A single tryptophan, on a short helix of a DUF3634 family protein, is the centrepiece of the site bound by this antibody Fv design. Every effect on binding described here, like every structure, is computed by a prediction model rather than measured in a laboratory.

The target, possibly one domain of the protein: MSARLSIWARLAGVRGRIRFRDGSISEARGQLSPGFLAACRDIARLHRVSVGRVDVMGQGRRQHLRFSRDLPAGARQAISNVWTPPPSGGGGGMRAAG

The starting Fv: VH: QVQLVQSGAEVRKPGASTKVSCKASGYPFTVGFMHWVRQAPGQGLEWMGIINLNTGLLTYAQKLQGRVTMTRDTSTSTVYMELSSLRSEDTAVYYCARVLGRDYDSLTHMEYWGQGTLVTVSS VL: QSVLTQPSSVSGTPGQRVTISCSGSSSNIGDYGVNWYQQLPGTAPKLLIYGNDERPSGVPDRFSGSKSGTSASLAISGLQSEDEADYYCAAPDDSLNEYVFGGGTKLTVL

Structure prediction before any mutation:
């Protein structure tokens, strides 16, 4: 279970957050798939991401990424390429609207 | 163009409640955030809470938890702040303040302010 | 005992440059942009600086802001008599889950 997002992040609609420092992930909070988190860790290393943040925004299939202004463009593109919205539910039925 | 117009001054007895309104115009109402901030006479600014105008998700200053209620009415583009169990130290000017941004980086700079509502609590 | 610490007052003469400090912590200024508000006597606060150093439209460029680590500074160059006001720094705080203001600084123009 990832650490809990701040109230500020939750108020803004952030569902998951990854912060980069010096080629690694310094913070991972909220709802982040293990696959996406692993891919971001690899990207941080390969692109030598020294600073920046990725936020998972929204709900369900409408989830999307937002990047801090200080995240390099190459890293933004690489992270976007590995992003997929959460799958529709098995076992639990369909996701709620929103 | 963006405006926030608050309800008029009030005088209340200790133990009563007050409900201050803040009518927004000049920008789509369900975008951004509304803060409430108060200022006792001769004192600094004290943050009271924030409401997301789109979702209604909110949080209050811990000092006021249990006494403050913030609500919104999208049909009238109005936000309300109600403070109950009033004490003399609640005497203050109450401001609504709006943030137009929709994301994390934009939720905290209060760009537009209402004119303020003086609430006097006296016995 | 404000979470953000400001001097209670500063003063200057017309044309001078003055600075107002704001000291916080990693849970507020360290992680978030600092906002500055000006409050003229008898009026609502006005956003003066946001995101450490950004000026809203209509704010003169003689007002500037900066941040270093967990401290921030507001600078006013070319000081004018109408700058006499109270100035507040502010930021979100992740430890308290609150928006926090500094205690305010009264600027007197001599």
């Amino acid at each position: 279970m990832s650490a809990r997002l701040s109230i500020w992040a939750r108020l803004a609609g952030v569902r998951g957050r990854i912060r980069f420092r010096d080629g690694s992930i310094s913070e991972a909070r909220g709802q982040l798939s293990p696959g996406f988190l692993a891919a971001c860790r690899d990207i941080a290393r390969l692109h030598r991401v020294s600073v920046g943040r990725v936020d998972v925004m929204g709900q369900g299939r409408r989830q999307h990424l937002r990047f801090s202004r200080d995240l390099p463009a190459g890293a933004r593109q690489a992270i976007s390429n590995v992003w997929t919205p959460p799958p529709s539910g098995g076992g639990g039925g369909m996701r709620a609207a929103g | 163009q963006v405006q926030l117009v608050q309800s008029g001054a009030e005088v209340r007895k200790p133990g009563a409640s007050t409900k201050v309104s803040c009518k927004a115009s000049g920008y789509p109402f369900t975008v951004g955030f509304m803060h409430w901030v108060r200022q006792a006479p001769g004192q600094g600014l004290e943050w009271m809470g924030i409401i997301n105008l789109n979702t209604g998700l909110l949080t209050y200053a811990q000092k006021l938890q249990g006494r403050v209620t913030m609500t919104r009415d999208t049909s009238t583009s109005t936000v309300y702040m109600e403070l109950s169990s009033l004490r003399s130290e609640d005497t203050a000017v109450y401001y609504c303040a709006r943030v137009l941004g929709r994301d994390y980086d934009s939720l905290t700079h209060m760009e537009y302010w209402g004119q303020g509502t003086l609430v006097t609590v006296s016995s | 005992q404000s979470v953000l610490t400001q001097p209670s007052s500063v003063s200057g003469t017309p044309g001078q440059r003055v600075t107002i400090s704001c000291s916080g912590s990693s849970s507020n200024i360290g992680d978030y942009g600092v906002n500055w508000y000006q409050q003229l006597p008898g009026t609502a606060p006005k956003l003066l600086i946001y995101g450490n150093d950004e000026r809203p439209s209509g704010v003169p460029d003689r007002f500037s802001g900066s941040k270093s680590g967990t401290s921030a500074s507001l600078a006013i160059s070319g000081l004018q008599s109408e700058d006499e006001a109270d100035y507040y720094c502010a930021a979100p705080d992740d430890s308290l889950n609150e928006y926090v203001f500094g205690g305010g600084t009264k600027l007197t123009v001599l």

Antibody residues carry H: or L: for the heavy or light chain and are numbered sequentially along each; target residues have no prefix. Both chains initially surround the tryptophan, W8, with further contacts to its helix neighbours I7, L11 and A12 and to R53 on a strand. Each candidate is made from, and compared with, the best design so far, called the parent.

The first candidate combines H:F33M in CDR-H1 with H:Y104L in CDR-H3, replacing aromatics that rest on L11 and R53 respectively. It scores level with the parent, which stays. H:M33 only grazes L11 and H:L104 turns to W8, while H:I50 picks up L11, perhaps compensating.

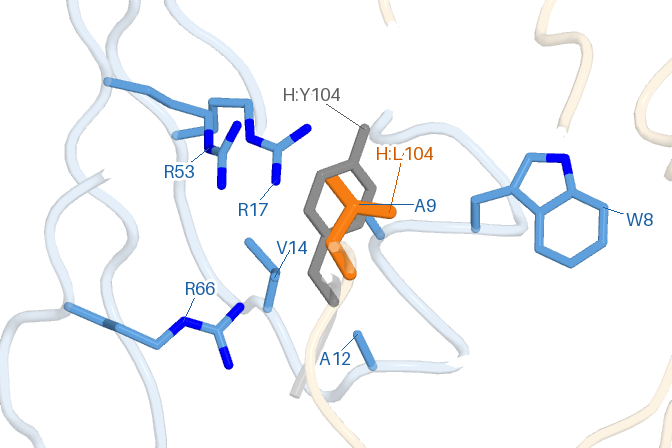
H:Y104L near target W8, A12 and R53, with the old side chain gray, the new one orange and target residues blue. These views use one predicted model apiece and draw its polar contacts as dashes; the text follows the consensus of the predictions, so the two can differ.

H:D105L removes a salt bridge to R53, and L:Y32R replaces a CDR-L1 ring lying against W8. Predicted binding is about unchanged, so neither is kept. H:L105 has no lasting contact, but new hydrogen bonds, from L:R32 to S6 and H:Y104 to R17, may offset the loss.

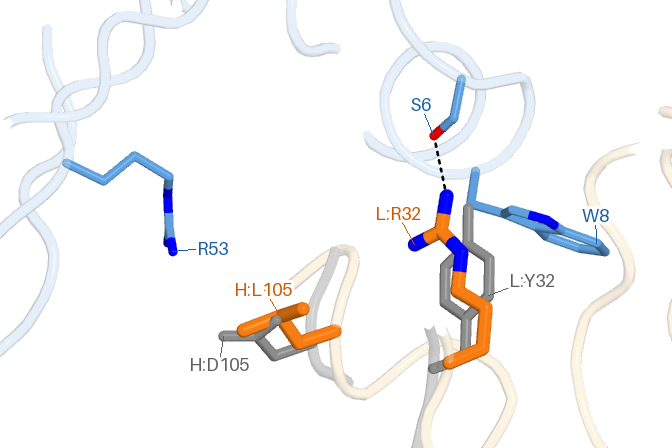
L:Y32R and H:D105L with S6, W8 and R53, the old binder overlaid on the new pose.

Next come H:I50W and H:N52L in CDR-H2, with L:D93L and L:D94Y in CDR-L3. H:I50 contacts W8, H:N52 hydrogen-bonds to the L11 backbone, L:D93 makes a backbone hydrogen bond to W8, and L:D94 brushes S6 and W8. The candidate scores far below the parent. No reliable pose emerges; crowding around W8 is one possible cause.

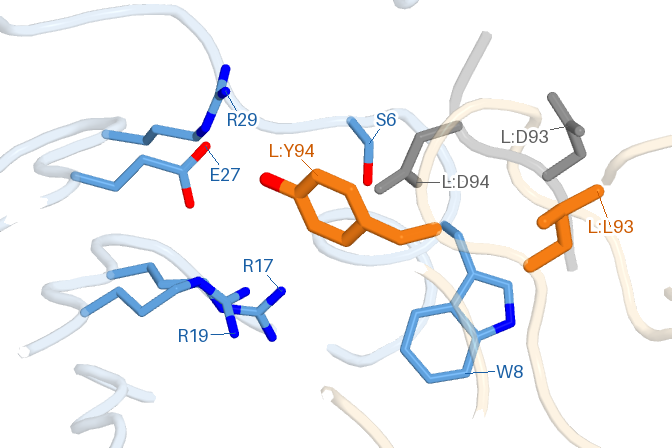
L:D94Y and L:D93L with target S6, W8 and R19.

H:R102L, H:L107M, L:P92I and L:E98D alter both CDR3 loops. H:L107 sits against W8 and A12 and L:P92 against W8, while H:R102 skims R66 and L:E98 skims W8. This candidate is predicted to bind better and becomes the parent. H:M107 additionally reaches L11, L:I92 holds W8, and H:Y104 gains A9 and a hydrogen bond to R17. Fuller coverage of the helix and one less positive charge near R66 may both help, though the mutations cannot be credited separately.

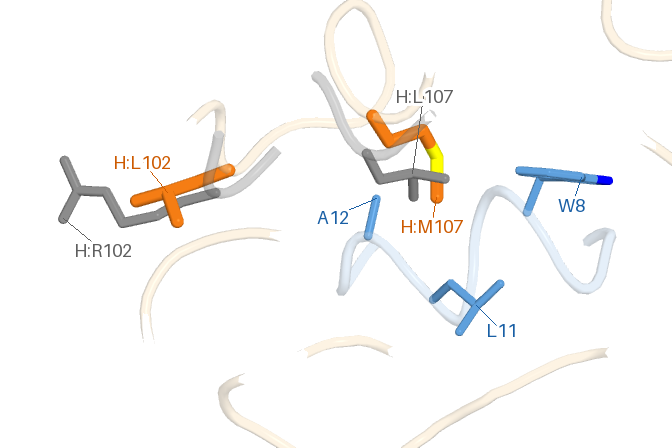
H:L107M and H:R102L with target W8, L11 and A12.

H:D105W replaces the acid paired with R53, while L:Y99F takes the hydroxyl off a ring touching W8. Predicted binding is much worse. Both new rings contact those same partners, but H:Y104 loses R17 and H:M107 loses L11. Since an earlier candidate tolerated losing this salt bridge, tryptophan's bulk or the missing hydroxyl may matter more.

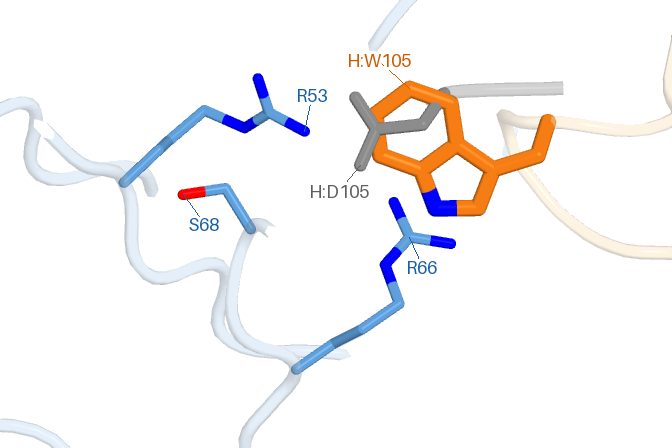
H:D105W with target R53, R66 and S68.

Another candidate carries H:I50L, H:N52R, L:D31Y and the reversion L:I92P. H:I50 and L:I92 flank W8, H:N52 bonds to the L11 backbone, and L:D31 lightly touches R19. It scores below the parent. The W8 and L11 contacts survive, and L:Y31 even adds hydrogen bonds to R19 and E27, so the contacts do not explain the drop.

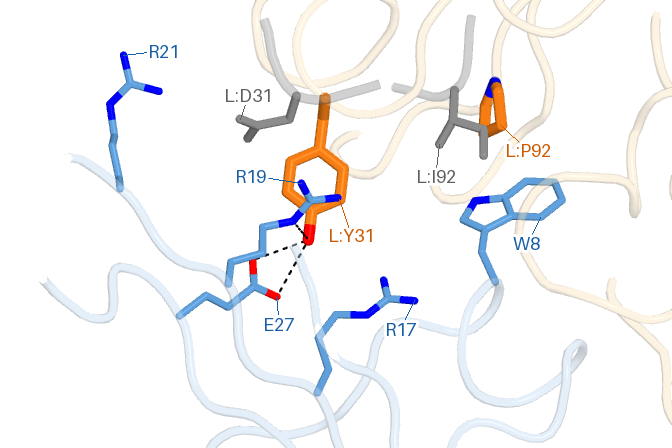
L:D31Y and L:I92P with target W8, R19 and E27.

H:T108F and L:N97F put rings in place of a threonine against W8 and an asparagine that contacts I7 and makes a backbone hydrogen bond to W8. The pair is predicted to bind worse. H:F108 still meets W8, but L:F97 gives up both I7 and the hydrogen bond, and H:I50 loses W8. The added bulk may unseat the helix.

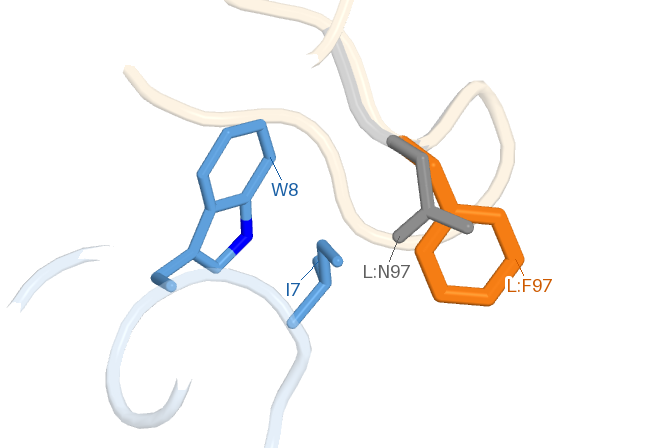
L:N97F with I7 and W8, the old binder overlaid on the new pose.

L:G33N in CDR-L1 and L:D94L in CDR-L3 change residues with no persistent target contact in the parent. The candidate scores above it, and both mutations carry forward. L:L94 just brushes S6 and L:N33 makes no stable contact, so any benefit is probably indirect, perhaps through loop shape.

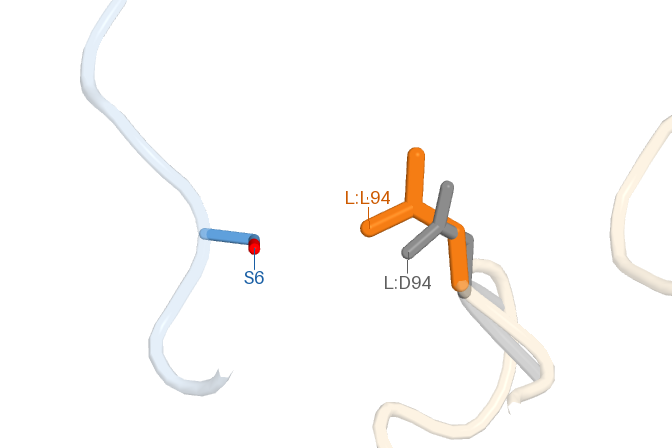
L:D94L beside target S6.

H:L102G strips a side chain that grazes A12, and L:I92E puts an acid where isoleucine meets W8. Predicted binding is far worse, and the complex cannot be modelled with confidence. Burying a charge beside the indole ring would be costly, and glycine may loosen CDR-H3.

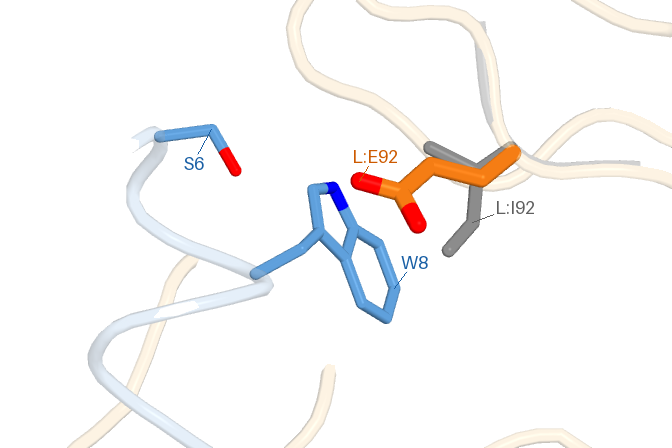
L:I92E with S6 and W8, the variant overlaid on the parent's pose.

H:L102G now joins H:V99T, H:M107Q and L:N97D. H:L102 grazes A12, H:V99 has no regular partner, H:M107 spans W8, L11 and A12, and L:N97 makes its backbone bond to W8. The result scores well below the parent. The pose shifts, H:Q107 retains only a slight touch on A12, and L:D97 trades the W8 bond for I7. Polar glutamine probably suits this hydrophobic patch poorly.

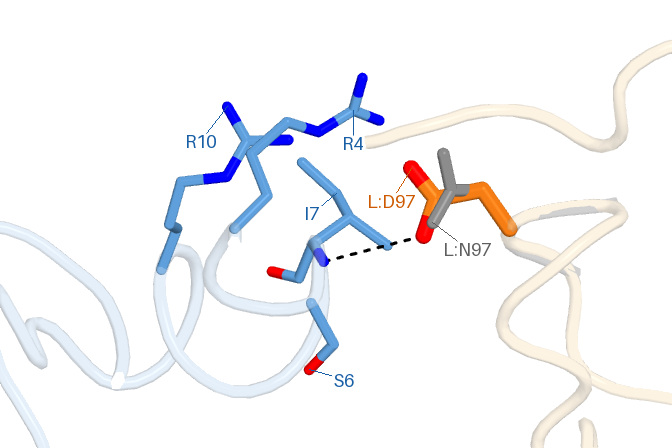
L:N97D with S6, I7 and R10, the old binder overlaid on the new pose.

H:T59V changes a CDR-H2 residue lying on I7 and L11, and L:I92G removes a side chain from beside W8. This candidate is predicted to bind much worse. Its pose is uncertain, but glycine could leave a cavity next to W8, consistent with position 92 needing a nonpolar side chain.

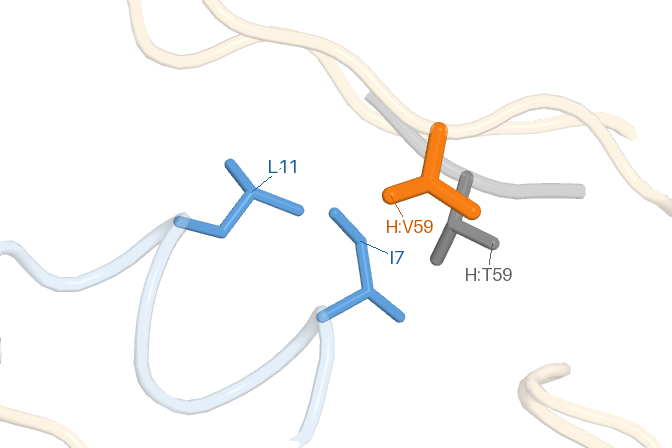
H:T59V with target I7 and L11.

L:D31E and L:Y32N modify CDR-L1. In the current parent, L:D31 has a backbone hydrogen bond to R19 and a salt bridge to R21, while L:Y32 skims R19. Predicted binding is better, making this the new parent. L:E31 only brushes R19 and L:N32 has no settled contact, yet H:H35 now meets W8. Releasing these peripheral contacts may let the tryptophan seat better.

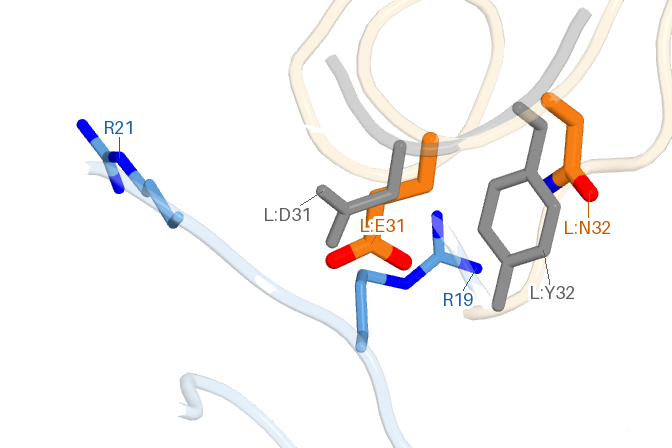
L:D31E and L:Y32N with target R19 and R21.

H:F33M returns alongside H:L58V, H:D105N and L:G51D. H:F33 rests on L11, H:L58 grazes I7 and L11, H:D105 pairs with R53, and L:G51 in CDR-L2 skims R69. The candidate falls far below the parent's score. All four contacts fade or vanish, and H:T59 and H:M107 also lose L11, although H:L57 gains it. H:F33M was tolerated before, so accumulated losses are a likelier cause.

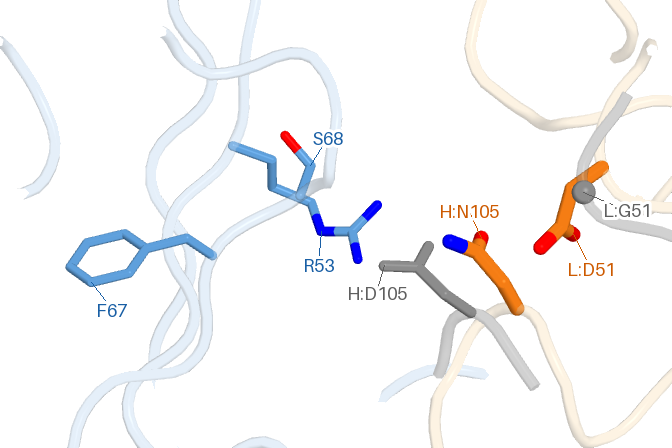
H:D105N and L:G51D with target R53, F67 and S68.

H:F33I, H:I50L, H:N52I and H:T108M rework the heavy chain's grip on the helix, where H:F33 and H:N52 engage L11, and H:I50 and H:T108 engage W8. Binding is predicted to be far worse. H:I52 touches L11 without the hydrogen bond and H:M108 keeps W8, but H:I33 loses L11, H:L50 makes only glancing contact, and H:H35 leaves W8. Shape seems to matter beyond hydrophobicity alone.

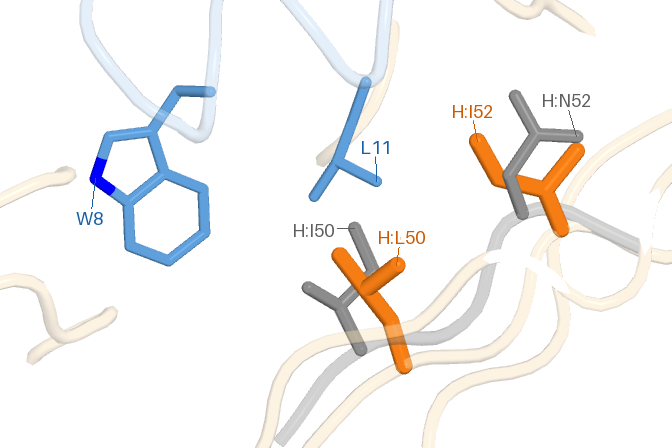
H:I50L and H:N52I with target W8 and L11.

H:F33S, H:Y104F, H:D105N and L:N97Y replace, in order, the ring on L11, a tyrosine spanning W8, A9, A12 and R17, the partner of R53, and the asparagine at I7 and W8. The candidate scores far below the parent. L:Y97 preserves its contacts, but H:S33 loses L11, H:F104 and H:N105 hardly reach the target, and CDR-L2 releases R69. These combined losses probably explain the fall.

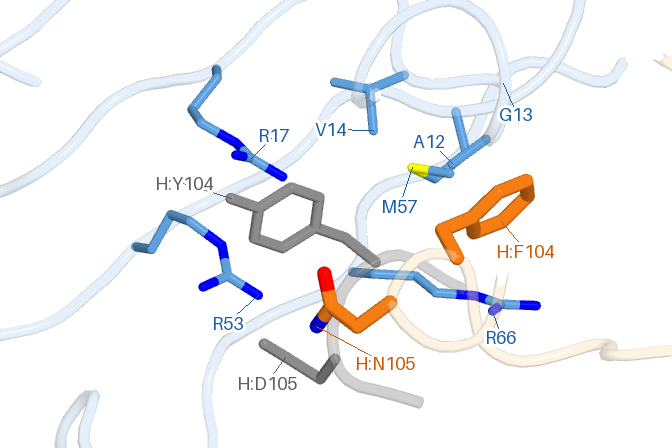
H:Y104F and H:D105N with target A12, R17 and R53.

H:L58Y and H:T59Q change residues beside I7 and L11, H:D103R reverses a charge paired with R66, and H:Y104Q replaces the tyrosine across the helix and R17. Predicted binding is much worse. H:Q104 keeps W8 and A9 and hydrogen-bonds to R17, but H:Q59 loses L11. H:R103 sits near R53 and R66, and the H:D105 salt bridge disappears, suggesting charge repulsion.

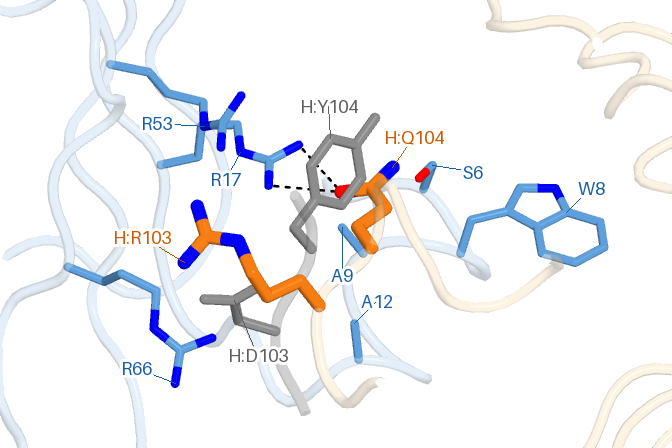
H:Y104Q and H:D103R with target W8, R17, R53 and R66.

The best design overall carries H:R102L, H:L107M, L:D31E, L:Y32N, L:G33N, L:P92I, L:D94L and L:E98D. It is predicted to bind far better than the start, with a confidently modelled interface.

Its sequence: VH: QVQLVQSGAEVRKPGASTKVSCKASGYPFTVGFMHWVRQAPGQGLEWMGIINLNTGLLTYAQKLQGRVTMTRDTSTSTVYMELSSLRSEDTAVYYCARVLGLDYDSMTHMEYWGQGTLVTVSS VL: QSVLTQPSSVSGTPGQRVTISCSGSSSNIGENNVNWYQQLPGTAPKLLIYGNDERPSGVPDRFSGSKSGTSASLAISGLQSEDEADYYCAAIDLSLNDYVFGGGTKLTVL

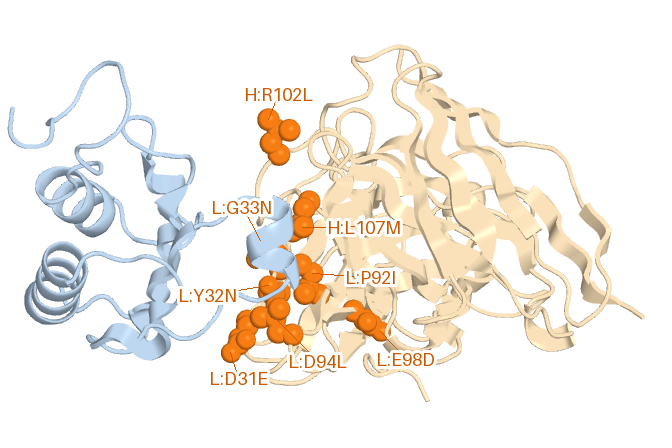
The final complex, with the target pale blue, the binder pale orange and side chains differing from the start as orange spheres.

For this target, the predictions favor a snug pocket around W8, built from H:H35, H:W47, H:I50, H:T108, L:Y99 and a nonpolar side chain such as L:I92. The rest of the helix suits flexible, hydrophobic H:M107, aromatic H:F33 and H:Y104, and compact H:T59, with H:N52 and L:N97 supplying backbone hydrogen bonds. Acids complement the surrounding arginines: H:D103 for R66, H:D105 for R53, and L:D53 and L:E54 for R69, although the R53 bridge was dispensable in one candidate. Because mutations always came in groups, each preference is an inference. The predictions argue against glycine or charge at L:92, a polar residue at H:107, extra bulk in the W8 pocket, positive charge facing R53 and R66, and weakening several L11 contacts at once.